Biochemist: The target is a DUF2513 domain-containing protein from Negativicutes: MKRDLNLIRNILLETEAAPSDTLTVYAIADKYHVDPDLVAYQLDLLAEAGFLKVRGLTIAWTPDTRKYDDERINRLTLEGHNYLDAIRNDTVWQNTLAELRNIGISVSFEIVKEIASNYLKRMLGL

The starting design is a 91-residue minibinder: FGLEGLSPEELERRADEIIAEAEKVDARFKPELNRLFNAWDAAQRRAEETGDREGLDRAKARYKRLKREYQAWQDDMKQFHPELARLRAEQ

Structure prediction before any mutation:
């Protein structure tokens, strides 16, 4: 499975909008019409980057429990908020994606944020 | 020659035994997962509030390691899921 920057941006937006410990892999997968395993993969990348936390619930396992049923997205970290703030504007994001396509190689979240921040500064006249 | 199948009563008893054992394993994991998450959350909050990142990576890694063990156990339980779901629906 691959990093999906658009799905990641949507996950961060959904996380900001949701109360702590309420948002699920399955809710995101259903909303964006993607495989739950793909959502879980993006969450693992985001948690490793330190942008959000995912917690297990203390509810009891049952035979009907699905793979991700006991997981909830806790919250964005400060680093997660800062990344999202750089990329949330639609015009900034589209320009960022266009530049990433021109670069033609995969880059870190740090580089994505730097590119987006430059477009944001230009938009604001800074 | 011996009997090769399980009666409906034998199947139900085996499902009950599997579920009971699974509940015991699950109950062992959950308090530890909760404690390790809370330790990670505390370390994360301290880093955000003060800049002190001491122990943050370790707390995160401990939680993630136990979570992977729990997920591996859940995957093992999936081999029983079709049988358990069927027996549950019949009740």
């Amino acid at each position: 499975m691959k990093r999906d920057l658009n799905l990641i941006r949507n996950i961060l937006l959904e996380t900001e909008a949701a109360p702590s410990d309420t948002l699920t892999v399955y809710a995101i997968a259903d909303k964006y019409h993607v495989d739950p395993d793909l959502v879980a993969y993006q969450l693992d990348l985001l948690a490793e980057a330190g942008f959000l936390k995912v917690r297990g619930l203390t509810i009891a396992w049952t035979p009907d429990t699905r793979k991700y049923d006991d997981e909830r997205i806790n919250r964005l970290t400060l680093e997660g908020h800062n990344y999202l703030d750089a990329i949330r504007n639609d015009t900034v994001w589209q320009n960022t994606l266009a530049e990433l396509r021109n670069i033609g190689i995969s880059v870190s979240f740090e580089i994505v944020k730097e590119i987006a921040s430059n477009y944001l500064k230009r938009m604001l006249g800074l | 020659f011996g009997l090769e199948g399980l009666s409906p009563e034998e199947l139900e008893r085996r499902a009950d035994e599997i579920i009971a054992e699974a509940e015991k394993v699950d109950a062992r994991f959950k308090p530890e997962l909760n404690r390790l998450f809370n330790a990670w959350d505390a370390a994360q909050r301290r880093a955000e509030e003060t800049g002190d990142r001491e122990g943050l990576d370790r707390a995160k890694a401990r939680y993630k390691r136990l979570k992977r063990e729990y997920q591996a156990w859940q995957d093992d339980m999936k081999q029983f899921h079709p049988e358990l779901a069927r027996l549950r629906a019949e009740q």

Where do they meet?

Structural biologist: Every structure and outcome here is a computed prediction, and none is an experimental measurement. Two binder helices lie across the target's strands and loops. The strands present positively charged K53, R55 and R75, while the loop from G56 to D64 offers exposed backbone and the nonpolar L57, I59, A60 and W61.

Biochemist: What does K to R at position 30, in the binder's first helix, do?

Structural biologist: Predicted affinity is essentially unchanged. K30 hydrogen-bonds to the backbone of the target's I59. Arginine keeps that bond, also reaches the L57 backbone, and rests against L57, I59 and A60. The added contacts bring no clear gain, so the starting design remains the parent, the one each mutant is built on and compared with.

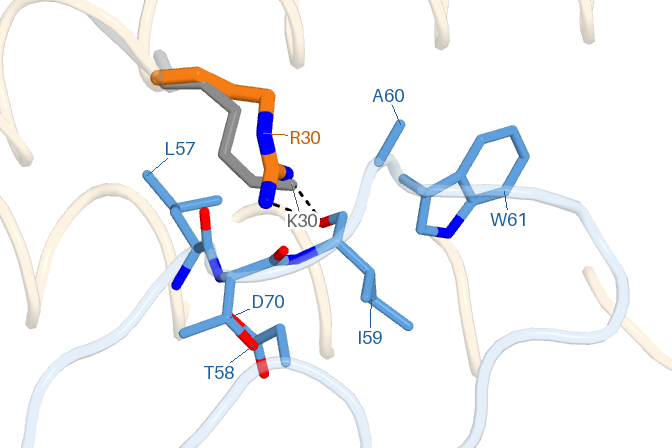
K to R at position 30 near target L57, I59 and A60, with the old side chain gray, the new one orange and target residues blue. Here and below, any dashes link polar atoms that lie close in one sampled model; the text goes by what most predictions agree on, which may be fewer bonds.

Biochemist: And W to Q at position 40, along the same helix?

Structural biologist: That is predicted to impair binding. W40 lies against the target's K53, whereas glutamine finds no lasting partner, and the binder's K60 also loses its hydrogen bond to the target's A47 backbone. A broad ring probably covers the lysine's hydrocarbon stem better than a small amide can. W40 stays.

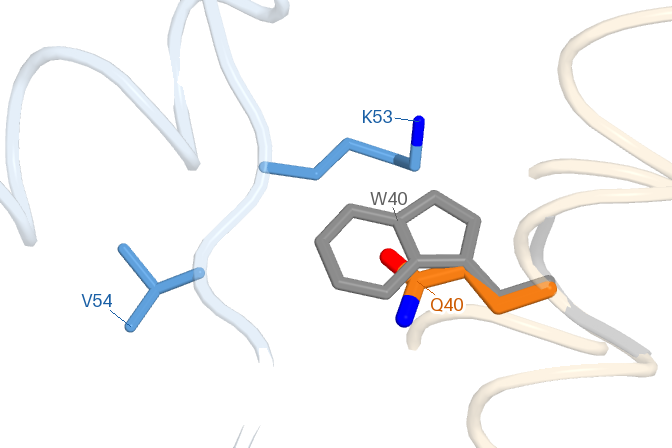
W to Q at position 40, with target K53 and V54.

Biochemist: Next door, what about D to E at position 41?

Structural biologist: Predicted affinity falls sharply. D41 nestles against the target's K53 and forms a salt bridge with it, but the mutant cannot be placed on the target with confidence. Since the charge is the same, I infer that the extra methylene spoils a close fit. The parent keeps D41.

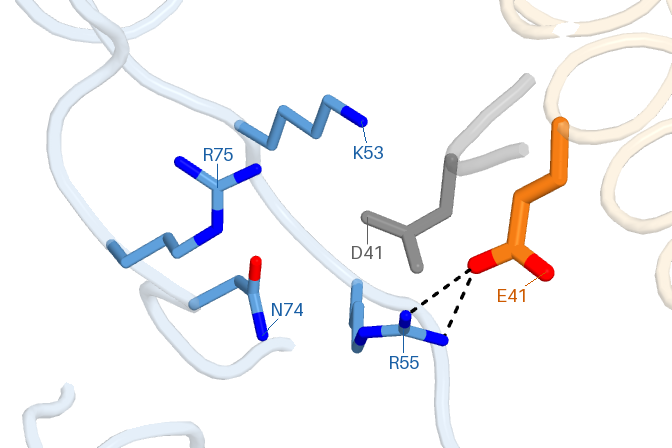
D to E at position 41, with target K53, R55, N74 and R75.

Biochemist: How does N to F at position 34, also in the first helix, fare?

Structural biologist: It is a far poorer predicted binder and is dropped. N34 hydrogen-bonds to the target's R55, which a phenyl ring cannot do. No reliable arrangement of the complex emerges, plausibly because a bulky nonpolar group replaces the arginine's polar partner.

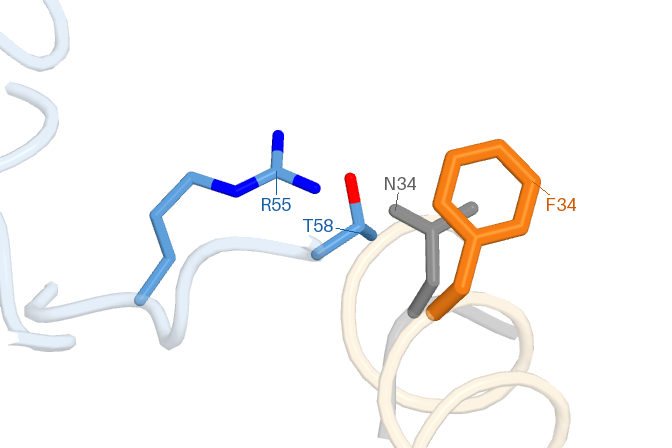
N to F at position 34, laid onto the parent's pose, with target R55 and T58.

Biochemist: What about D to Y at position 26, earlier in that helix?

Structural biologist: This substitution is predicted to improve binding, and the mutant becomes the parent. D26 touches the target's W61 and hydrogen-bonds to its backbone. Tyrosine instead lies against L57, I59 and A60 and bonds to the backbone of L57, T58 and I59. An aromatic ring probably suits this nonpolar stretch better than a carboxylate.

Other contacts shift too. The binder's Q74 now meets target W61, its K67 meets L57 and its E48 meets T77, while its W73 leaves W61 and its K60 loses its bonds to the target backbone.

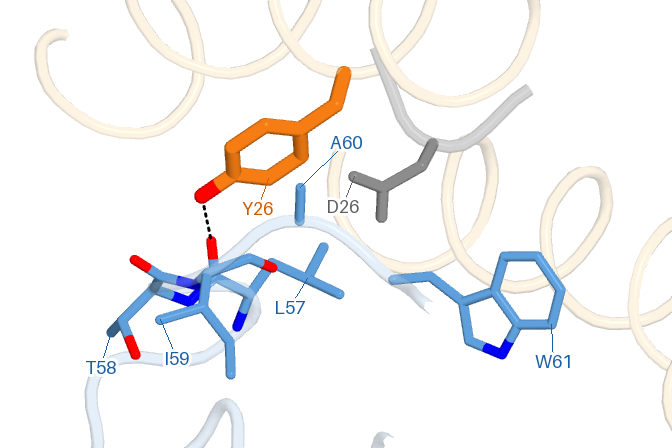
D to Y at position 26, with the target loop from L57 to W61.

Biochemist: In the second helix, what does K to I at position 78 do?

Structural biologist: It is predicted to destabilize the complex severely, so K78 stays. The lysine only grazes the target's W61, yet with isoleucine the binder's placement becomes uncertain. So slight a contact does not explain the loss.

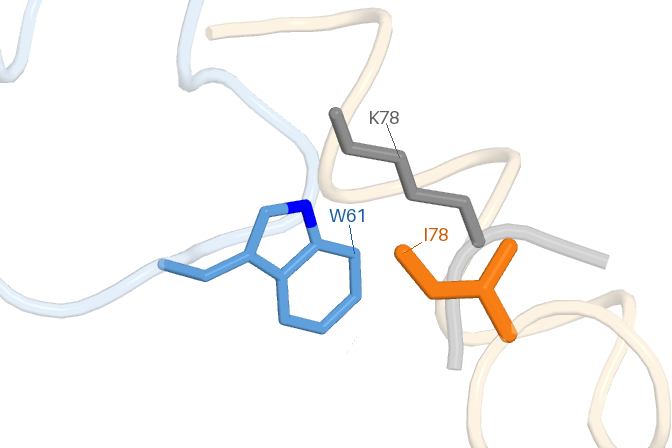
K to I at position 78, laid onto the parent's pose, with target W61.

Biochemist: And D to L at position 41?

Structural biologist: Predicted affinity drops steeply, and the mutant is set aside. In this parent, D41 forms salt bridges with both K53 and R75 of the target. Leaving those positive groups facing an uncharged side chain may be why no convincing complex appears.

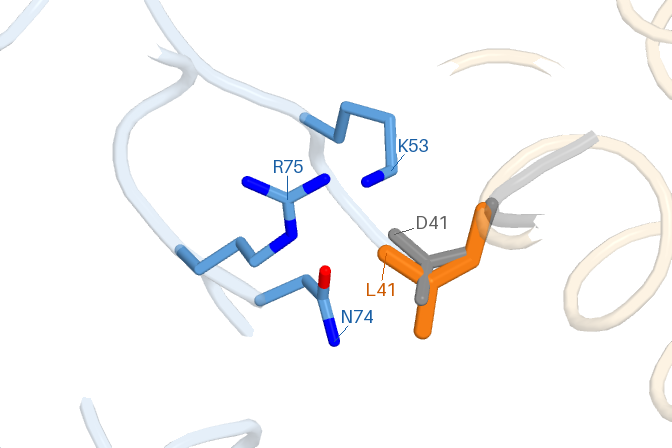
D to L at position 41, laid onto the parent's pose, with target K53, N74 and R75.

Biochemist: What about D to W at the same position?

Structural biologist: That is also a much poorer predicted binder, with no dependable binding geometry. Tryptophan removes the charge that pairs with the target's K53 and R75 and adds bulk. Taken with glutamate and leucine, it suggests that this position needs a side chain both short and acidic. D41 stays.

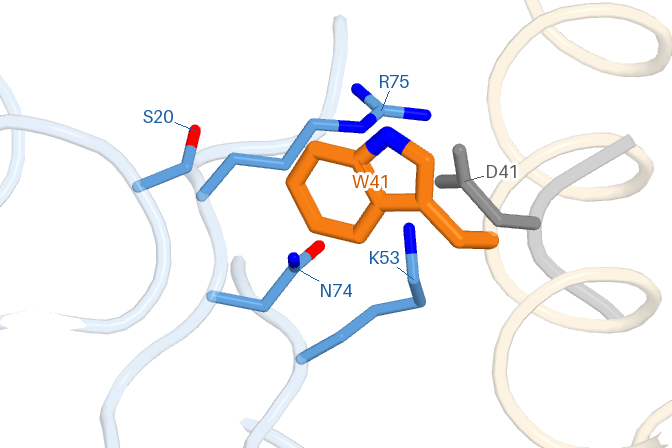
D to W at position 41, laid onto the parent's pose, with target K53, N74 and R75.

Biochemist: How about Q to G at position 74, in the binder's second helix?

Structural biologist: Predicted binding holds about level, and the parent is retained. Glycine gives up the glutamine's contact with the target's W61. Meanwhile the binder's Y26 trades its bonds to the loop backbone for one to target D70, K30 forms a salt bridge with D70, and N34 bonds to R55. These rearrangements may offset the loss.

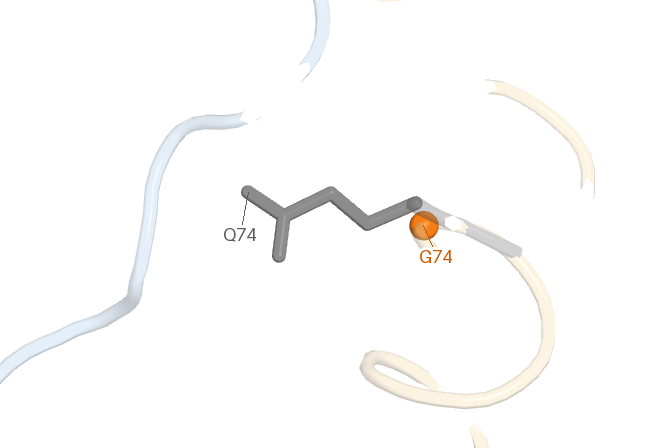
Q to G at position 74, with the parent laid onto the mutant's pose and no target residue close enough to draw.

Biochemist: A turn earlier in that helix, what does Q to F at position 71 do?

Structural biologist: It is predicted to impair binding greatly and is not kept. The parent's Q71 merely brushes the target's L57. A ring might seem a good neighbor for leucine, but the mutant has no trustworthy docked position, and the contacts do not say why.

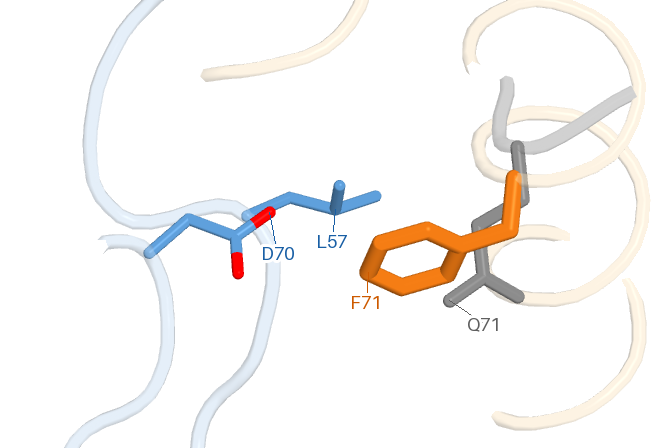
Q to F at position 71, laid onto the parent's pose, with target L57 and D70.

Biochemist: And Q to L at position 71?

Structural biologist: Again predicted affinity falls a long way, and the placement is unresolved. Leucine is smaller than phenylalanine, so ring bulk alone is an unlikely cause. The position may prefer a polar side chain, though its faint contact with target L57 cannot establish that. Q71 stays.

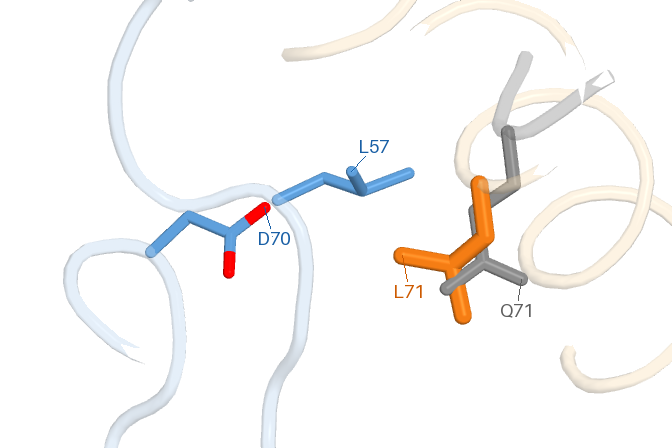
Q to L at position 71, laid onto the parent's pose, with target L57 and D70.

Biochemist: Back in the first helix, what about Q to L at position 44?

Structural biologist: The substitution is predicted to destabilize the complex badly and is discarded. Q44 rests against the target's T77, near K53 and R75, while the mutant yields no credible pose. A purely nonpolar side chain is probably a poor match for such polar surroundings.

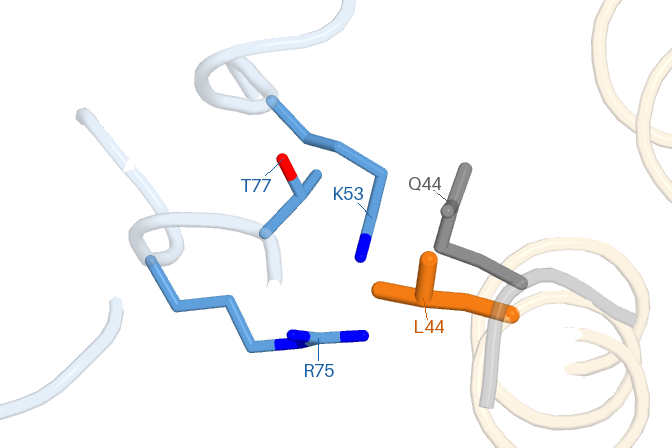
Q to L at position 44, laid onto the parent's pose, with target K53, R75 and T77.

Biochemist: How does F to H at position 37, in the same helix, turn out?

Structural biologist: It is a far poorer predicted binder, so F37 stays. The phenyl ring sits against the target's K53, V54, R55 and N74, and with histidine the complex loses any well-defined arrangement. The smaller, more polar ring presumably covers that strand surface less well.

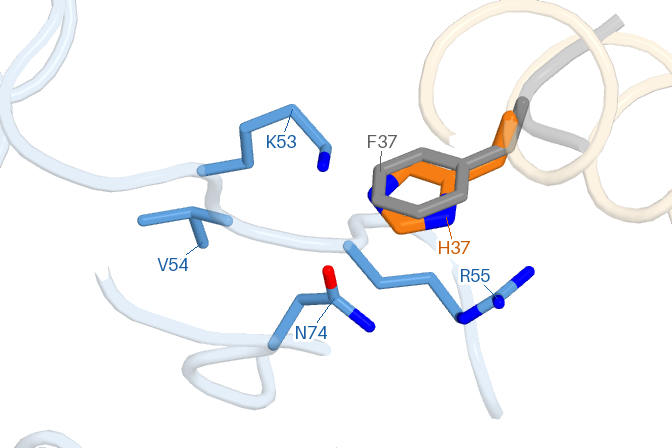
F to H at position 37, laid onto the parent's pose, with target K53, V54, R55 and N74.

Biochemist: What happens with Y to F at position 26?

Structural biologist: Predicted affinity hardly moves, and the parent keeps Y26. Phenylalanine loses the hydrogen bonds to the target's loop backbone and the contact with L57, but still lies against I59 and A60. That suggests the gain over aspartate comes mainly from the ring, with the hydroxyl dispensable.

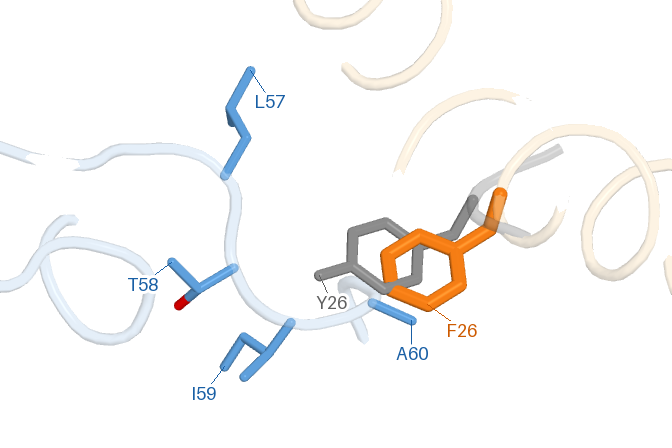
Y to F at position 26, with target L57, T58, I59 and A60.

Biochemist: And Q to E at position 44?

Structural biologist: It is predicted to stabilize the complex, and this mutant becomes the parent. Where glutamine leans on the target's T77, glutamate forms salt bridges with K53 and R75. The two side chains are nearly the same shape, so charge is the likely reason. Farther away, the binder's E23 and Y26 gain contact with target W61, and Y26 exchanges its backbone bonds for a hydrogen bond to D70.

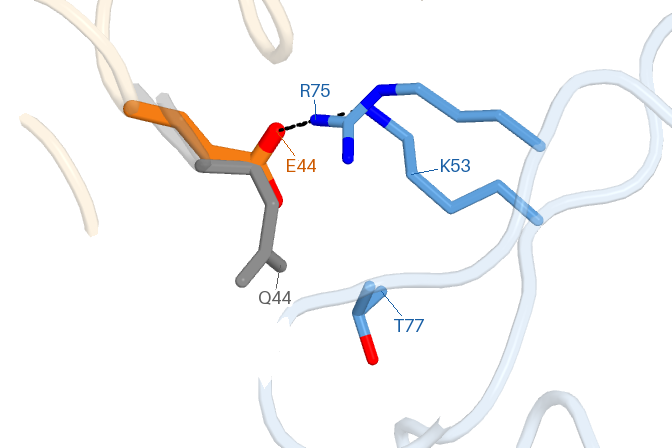
Q to E at position 44, with target K53, R75 and T77.

Biochemist: Near the start of the first helix, what does I to L at position 19 do?

Structural biologist: It leaves predicted binding about the same and is not carried forward. I19 only skims the target's W61, T62 and P63. Leucine settles against T62, while the binder's H81 loses contact with target A60, perhaps an even trade.

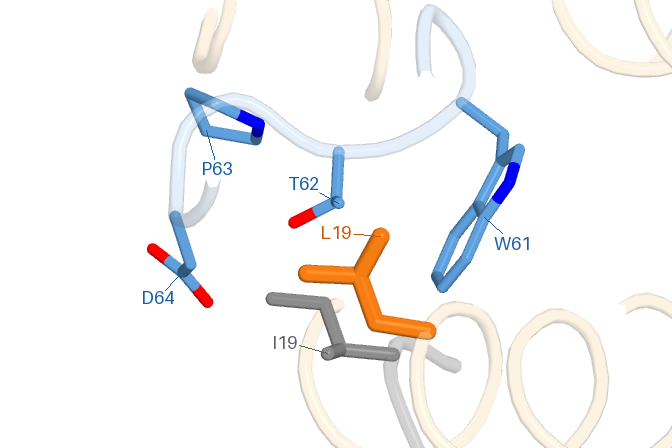
I to L at position 19, with target W61, T62, P63 and D64.

Biochemist: And I to V at that position?

Structural biologist: Predicted affinity is again similar, so I19 stays. The shorter valine lightly touches the target's W61 and T62. This position seems to lie at the rim of the interface, where the exact aliphatic shape matters little.

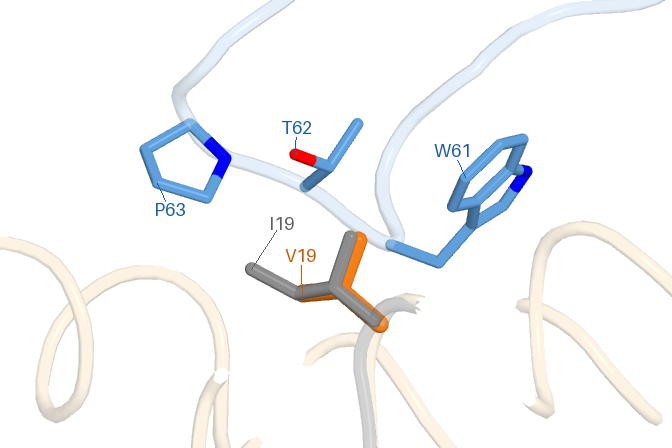
I to V at position 19, with target W61, T62 and P63.

Biochemist: What about N to E at position 34?

Structural biologist: The mutant is a comparable predicted binder, and the parent stands. Glutamate lies against the target's R55 and replaces the hydrogen bond with a salt bridge, while the binder's K30 gains contact with L57. Unlike phenylalanine, both asparagine and glutamate give R55 a polar partner, which appears to be enough.

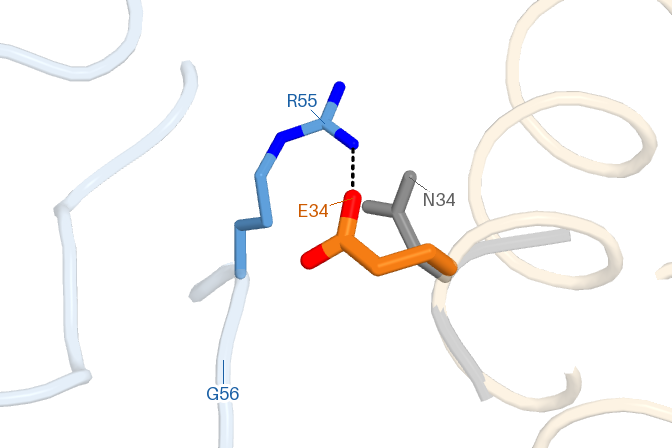
N to E at position 34, with target R55 and G56.

Biochemist: Which design is best overall?

Structural biologist: The one carrying D to Y at position 26 and Q to E at position 44. It is a far better predicted binder than the starting design, and its interface is modelled with confidence.

Its sequence is: FGLEGLSPEELERRADEIIAEAEKVYARFKPELNRLFNAWDAAERRAEETGDREGLDRAKARYKRLKREYQAWQDDMKQFHPELARLRAEQ

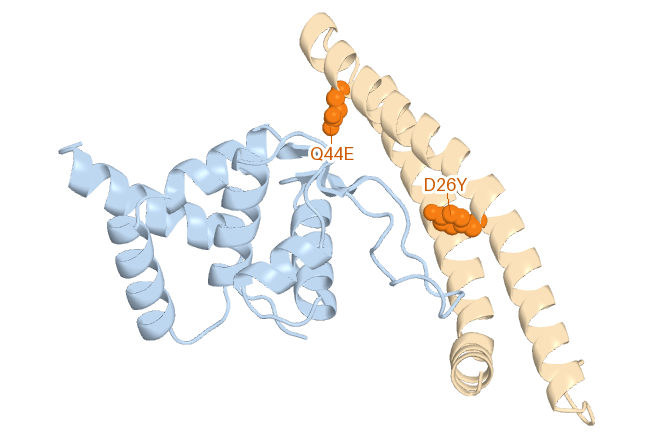
The whole final complex, with the target pale blue, the binder pale orange and the side chains that differ from the start as orange spheres.

Biochemist: So what does this target want from a binder?

Structural biologist: On the target's strands, the predictions favor acids facing K53 and R75, specifically the binder's short D41 and its E44. Beside them they favor F37 across the strand surface, W40 against K53, and a polar residue, N or E, at position 34 for R55.

At the target's loop they favor an aromatic ring, Y or F, at binder position 26. The binder's Y70, W73, M77 and H81 also surround target W61 in the final model, though no substitution tests them. Positions 19, 30 and 74 tolerate the changes tried, without benefit.

The predictions argue against nonpolar replacements at binder positions 34, 41 and 44, a longer acid at 41, and smaller, more polar residues at 37 and 40. They also favor keeping Q71 and K78, where hydrophobic substitutions are predicted to be very costly even though the original side chains make little contact with the target.